The starting design is a nanobody that sits against a helix and a neighbouring strand of Prp, a ribosomal processing cysteine protease from Bacillota.

Target sequence: MITANFNYQNNKVESFEISGHAFAGEPGEDLVCAAVSAVTFGLTNSIINLDESELSIKMEDGYLLVENLPSSDACQTLIYGMITSLQTIEEDQFKYLTVIENK

Starting design: EVQLVESGGGLVQPGRSLTLSCAASGFTFRDYIMGWYRQAPGKQRELVALIAKGAILYADSVKGRFTISRDNAKNSIYLQMNSLRPEDTALYYCAKSKDLLDWYDNEEALYWGQGTQVTVSS

In silico complex, binder last:
Amino acid sequence: MITANFNYQNNKVESFEISGHAFAGEPGEDLVCAAVSAVTFGLTNSIINLDESELSIKMEDGYLLVENLPSSDACQTLIYGMITSLQTIEEDQFKYLTVIENK
Amino acid sequence: EVQLVESGGGLVQPGRSLTLSCAASGFTFRDYIMGWYRQAPGKQRELVALIAKGAILYADSVKGRFTISRDNAKNSIYLQMNSLRPEDTALYYCAKSKDLLDWYDNEEALYWGQGTQVTVSS
């Protein structure tokens, strides 16, 4: 089970956390892991390239935490794209992915 | 031709400091994520630090002792290593990529330098 947590403050996402990214096990899990990784790292890369503030990033096996997200419209639009993409995956793959928004 | 040239390694006593340098050429330096890996004898390579436009990451084992920095005018990154310990003994590699995912789980996609040896011994 992959869990994607998005933490809001003042109606803006200030941090997000992706966990439970496991190695191969159940059928279809590898495909969901690849899709989640592509969305999260691709859009994190885009946020980094905005170069608006210094993000705090922690990466470990099966784990990504990004904090100090800018409140700018550009950054928050990219995060919205990440959330909606993950929710699209979650809709078809609810056994393997859950998206949580902590407002 | 893409080149990453590490320098600044050497033999030092525990508790001392070293500064590693990586000079880059052959690509648009400011657009890349740059970083340092190290490999101790008999161990797998491990990420030490990386630096991008809007992000810096350190391995937990070096946080607070090592500082990565970047000079876009000189196409270089640096690793200031303070309070060195024997377990920091390793071959240190400079690496580059445009994609954060490569640093997470696809080390084969990184472009690697040749490495510079750091030996911490009493």

All structures and binding outcomes here come from computation, not measurement. Residues are numbered sequentially along each chain, not by an antibody scheme.

In the binder's CDR2, K53 rests against target D51, G54 forms a backbone hydrogen bond with target L55, A55 meets target I48 and I57, and L57 covers target I57 and M59. In CDR3, L100, L101 and Y104 gather around target F41, while the backbones of K98 and L100 hydrogen bond to target N45. Every change is in the binder, and each mutant is compared with the running best, initially this design.

## Mutant 1: L100V and Y104M

L100V with Y104M gives a far poorer predicted binder. Leucine contacts target F41, T44 and M59, while tyrosine lies against F41 and M59 and hydrogen bonds to the target backbone. Valine has less reach and methionine lacks the hydroxyl, so either could explain why the mutant cannot be placed reliably.

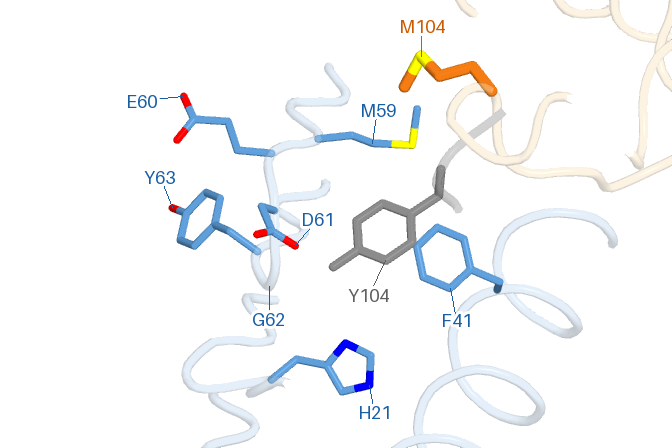
Y104M overlaid on the earlier pose near target F41 and M59, with the old side chain gray, the new one orange and the target blue. Only one of the repeated predictions is pictured each time, with dashes for its possible hydrogen bonds; the discussion ignores those that don't recur across predictions.

## Mutant 2: G54S

With G54S, predicted affinity increases. Serine keeps glycine's backbone bond to target L55, adds a hydrogen bond to the backbone of target I48, and touches target D51. Its small hydroxyl probably suits the exposed backbone where the helix ends. This mutant becomes the running best.

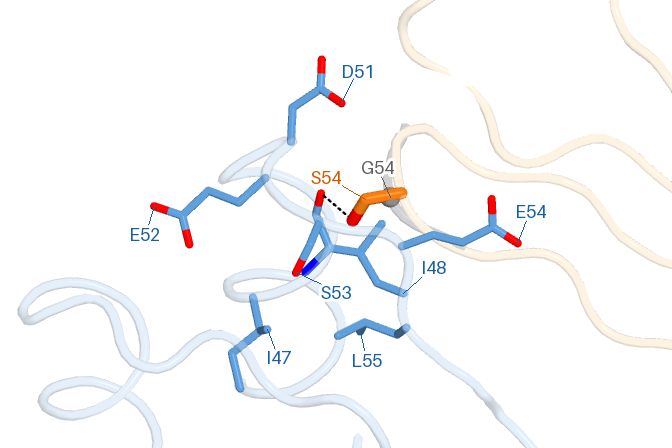
G54S beside target I48, D51 and L55.

## Mutant 3: S54K and W103L

S54K and W103L make the design much less likely to bind, by the model. No dependable pose emerges. A long lysine may not fit where serine meets target I48 and D51. Binder W103 only grazes target M59, although its ring could help shape CDR3.

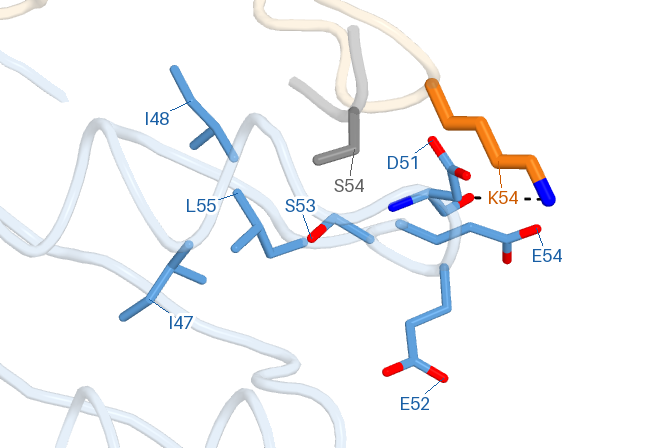
S54K near target I48, D51 and E52.

## Mutant 4: K53M and S54V

Predicted affinity decreases sharply with K53M and S54V. Methionine removes a positive charge beside target D51, and valine has no hydroxyl to offer the backbone of target I48. Both make a polar contact greasier, but the mutant's placement is too uncertain to show which matters.

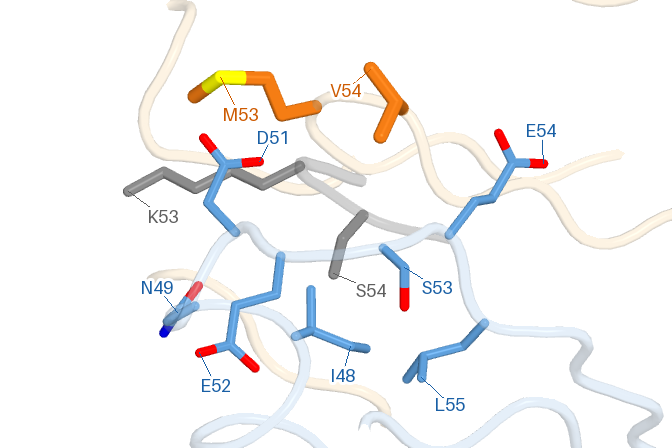
K53M and S54V overlaid on the earlier pose, near target I48, N49 and D51.

## Mutant 5: S54D and L100Y

The mutant carrying S54D and L100Y is a much poorer predicted binder. It finds no settled position on the target. Aspartate would bring negative charge close to target D51, while tyrosine may be too bulky for leucine's place among target F41, T44 and M59.

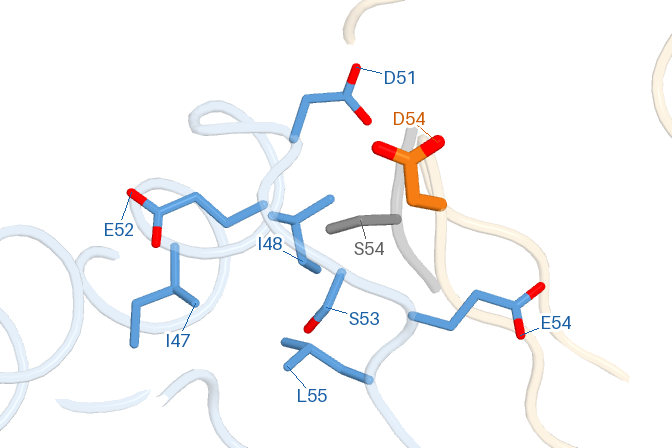
S54D alongside target I48, D51 and E52.

## Mutant 6: I56Q and D105F

Under I56Q and D105F, predicted affinity decreases steeply. Binder I56 lies against target E54, whereas D105 has no lasting target contact. Losing isoleucine's packing or exposing a hydrophobic ring on CDR3 could be costly, but without a trustworthy pose the cause stays open.

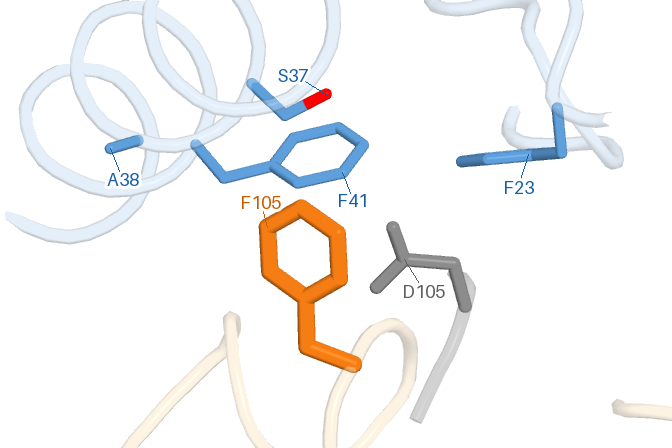
D105F with target F23, S37, A38 and F41.

## Mutant 7: D99S and Y104M

By the model, a design with D99S and Y104M is far less likely to bind. Aspartate's hydrogen bond to target N45 gives way to a glancing contact. Methionine still meets target F41 and M59 and also touches E60 and D61, but tyrosine's bonds to the backbone of target G62 and Y63 disappear. Added packing, including binder L100 against target I48, apparently cannot replace the polar contacts.

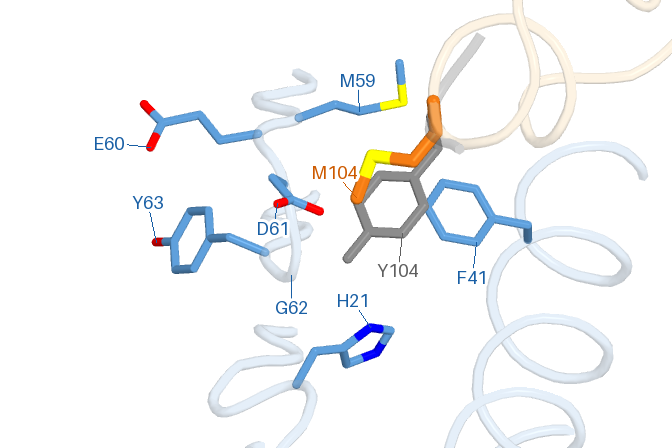
Y104M among target F41, M59, G62 and Y63.

## Mutant 8: S54N and L100V

Combining S54N and L100V yields a far poorer predicted binder, with no reliable placement. Asparagine can donate a hydrogen bond but needs more room than serine beside target I48. Valine may fall short of leucine's partners, target F41, T44 and M59. The two effects cannot be separated.

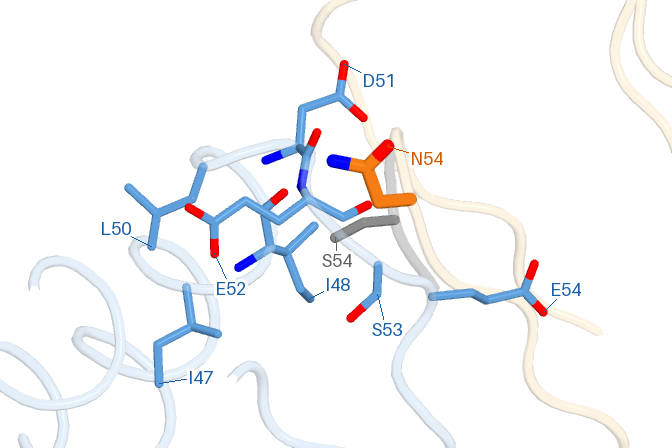
S54N overlaid on the earlier pose, near target I48, L50 and D51.

## Mutant 9: A55G

A55G alone greatly decreases predicted affinity. Alanine's methyl group nestles against target I48 and I57. Glycine removes that hydrophobic contact and frees the backbone, and either effect might explain why the pose becomes uncertain.

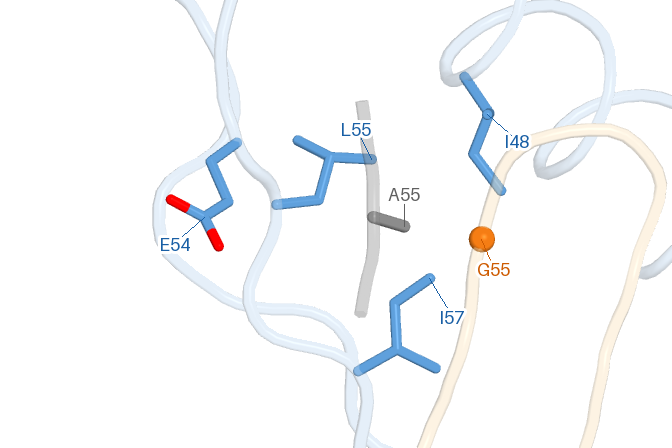
A55G facing target I48, L55 and I57.

## Mutant 10: L100A

L100A leaves the nanobody much less likely to bind, by the model. Alanine could still make the backbone bond to target N45, but is too short to span target F41, T44 and M59. No convincing pose remains, which suggests that leucine's side chain anchors CDR3.

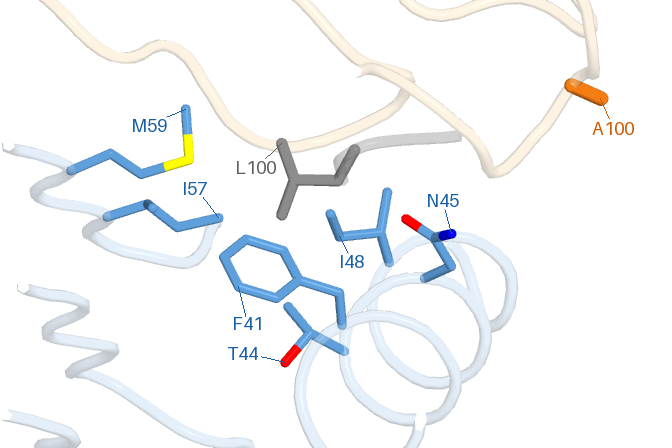
L100A overlaid on the earlier pose, with target F41, T44, N45 and M59.

## Mutant 11: D99N and L101Q

D99N with L101Q gives a better predicted binder. Position 99 loses its hydrogen bond to target N45, but the backbone of binder K98 regains one to that residue. Glutamine lies against target F41 as leucine does, so this contact seems not to require a wholly hydrophobic side chain. Neither change can be credited alone, and both join G54S in the running best.

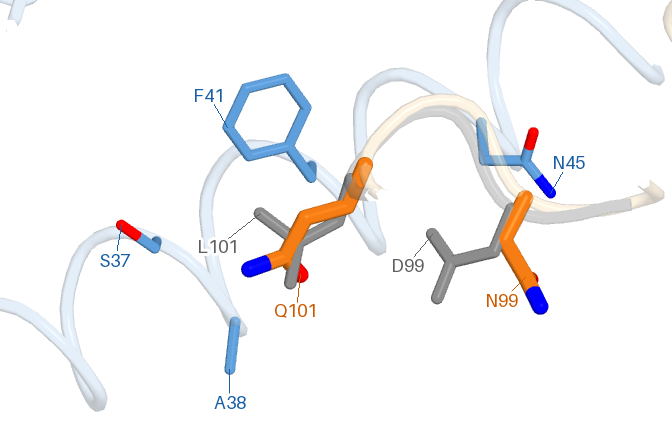
D99N and L101Q near target F41 and N45.

## Mutant 12: S54G

Predicted affinity decreases with the reversion S54G. The backbone bond to target L55 survives, but serine's bond to target I48 and its contact with D51 vanish. A new salt bridge from binder D60 to target K58 evidently does not compensate, supporting the value of serine seen in mutant 2.

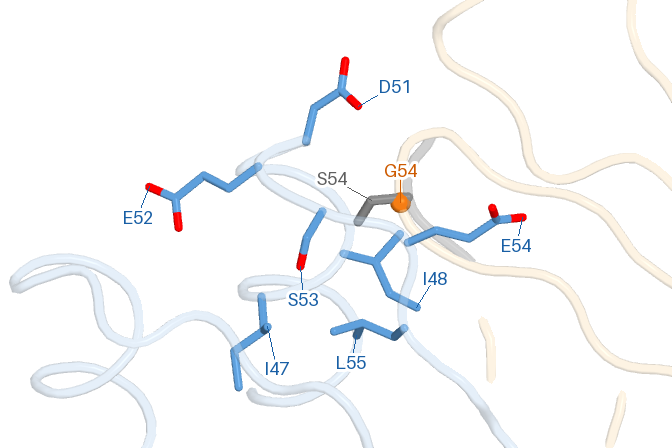
S54G beside target I48, D51 and L55.

## Mutant 13: S54T

S54T produces a much poorer predicted binder. Threonine touches target D51 and S53 and keeps the backbone bond to target L55, yet loses the bond to I48 despite having a hydroxyl. Its extra methyl group probably crowds the site and turns that hydroxyl away.

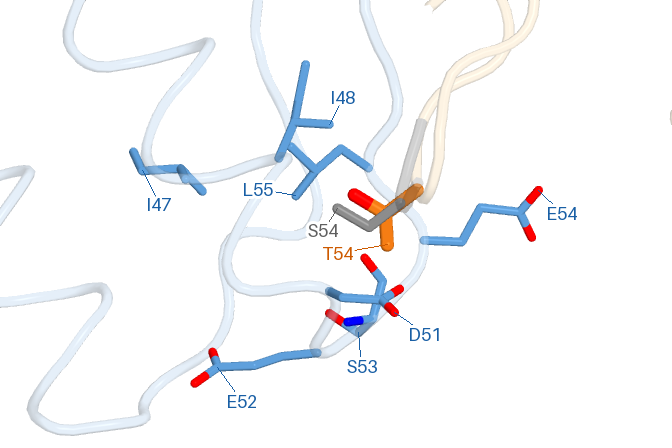
S54T with target I48, D51, S53 and L55.

## Mutant 14: L57F and Y104I

With L57F and Y104I, binding is far less likely, by the model. Phenylalanine keeps target K58 and M59 but loses I57. Isoleucine reaches target F41, M59 and E60 without tyrosine's hydrogen bonds. Binder L50 gains contact with target M59, while binder K98 loses target N45 and L100 loses target T44, suggesting that the interface shifts.

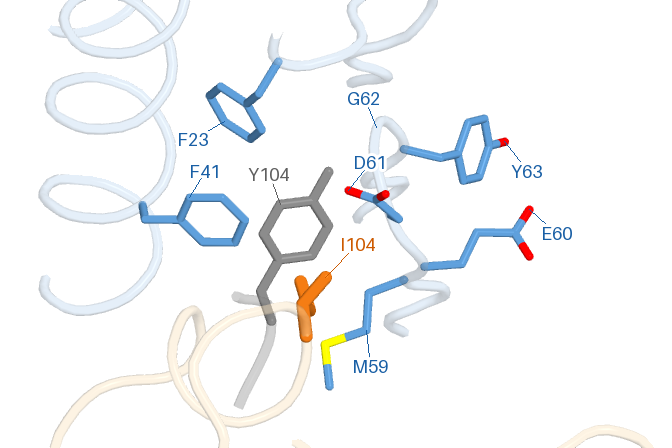
Y104I near target F41, M59 and E60.

## Mutant 15: K53R and L57V

K53R and L57V leave predicted affinity essentially unchanged. Arginine preserves the positive charge against target D51. Valine retains target I57 but gives up K58 and M59, hinting that target I57 is the more important partner here. Neither change is carried forward.

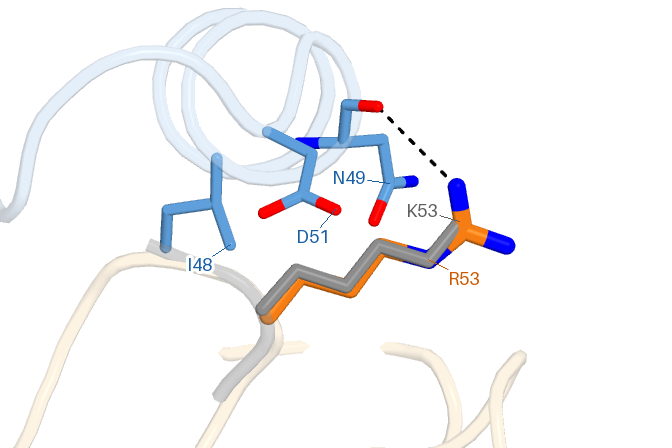
K53R next to target I48, N49 and D51.

## Mutant 16: A55G and Q101R

A55G and Q101R make the design more likely to bind, by the model, and both enter the running best. Arginine keeps the contact with target F41. Glycine only brushes target L55 and I57, but binder I33 and A52 now meet target I48. Binder S54 bonds to I48 through its backbone instead of its side chain, and stops packing against target D51.

CDR2 appears to resettle around the space the methyl group leaves. Since A55G alone is very damaging in mutant 9, its effect seems to depend on context, here N99 and R101.

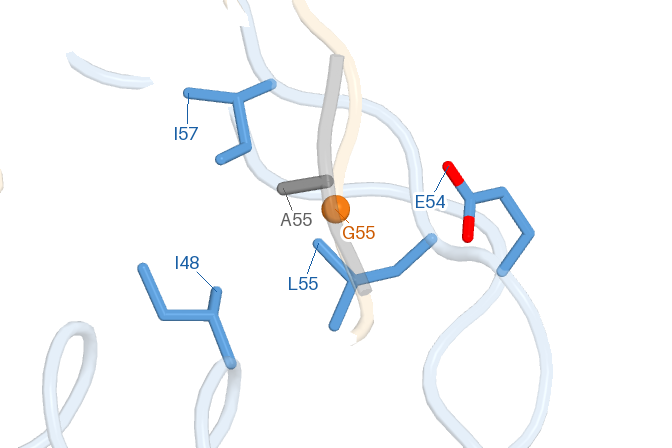
A55G with target I48, E54, L55 and I57.

## Mutant 17: G55S

G55S brings a large decrease in predicted affinity. Serine touches target L55 and bonds to its backbone, binder K53 trades target N49 for I48, and S54 gains a bond to target D51. However, target I48 loses its contact with binder I33 and its backbone bond with S54. The added side chain may push CDR2 out of its close fit.

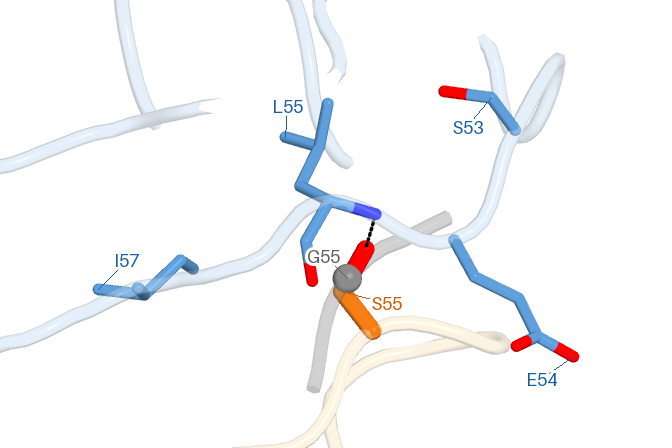
G55S against target E54, L55 and I57.

## Mutant 18: S54I and L57V

Together, S54I and L57V give a far poorer predicted binder, without a credible pose. Serine now bonds to the backbone of target D51 and E52, which isoleucine's side chain cannot do. Valine shortens the residue covering target I57, K58 and M59, but is tolerated in mutant 15, so S54I is the likelier cause.

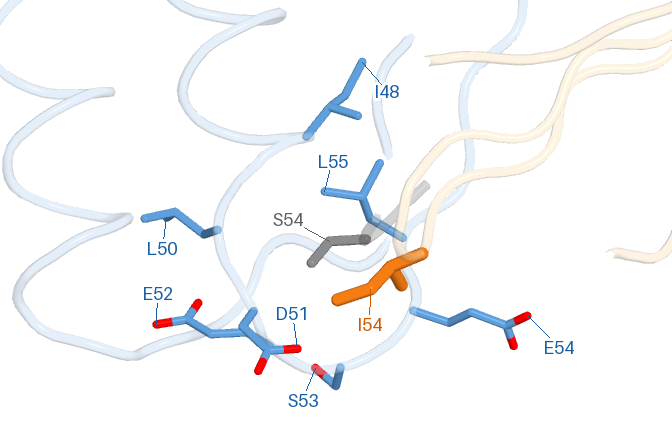
S54I among target I48, D51, E52 and L55.

## The final design and what the target wants

Mutant 16 is the best design overall and a far better predicted binder than the start, carrying G54S, A55G, D99N and L101R.

Final design: EVQLVESGGGLVQPGRSLTLSCAASGFTFRDYIMGWYRQAPGKQRELVALIAKSGILYADSVKGRFTISRDNAKNSIYLQMNSLRPEDTALYYCAKSKNLRDWYDNEEALYWGQGTQVTVSS

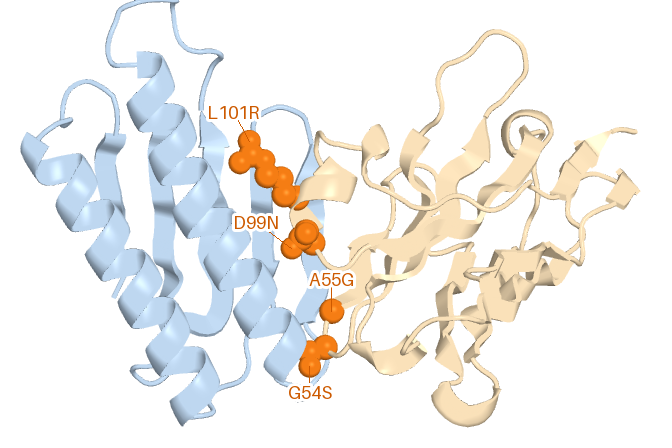
The final complex, with the target pale blue, the binder pale orange and side chains that differ from the start as orange spheres.

The predictions favor a compact CDR2 that hydrogen bonds to the target backbone. Serine suits position 54, where it engages target I48, D51, E52 and L55. Glycine is poorer there, and every mutant with a larger residue is far poorer, although only threonine is tested alone. Position 55 favors alanine or glycine according to context, with serine best avoided. Binder I56 pairs its backbone with the target strand, and position 57 appears to need an aliphatic side chain that reaches target I57.

In CDR3, the predictions favor leucine at 100 and tyrosine at 104 over target F41 and M59, supported by hydrogen bonds to target N45 and G62. Every mutant that shortens L100 or replaces Y104 fares much worse. Position 101 accepts long polar side chains that still lie against F41. Elsewhere, binder R30 and D60 form modelled salt bridges with target D51 and K58, respectively, though neither position is varied. Above all, the predictions favor keeping the hydrophobic anchors of CDR3 and avoiding bulk at positions 54 and 55.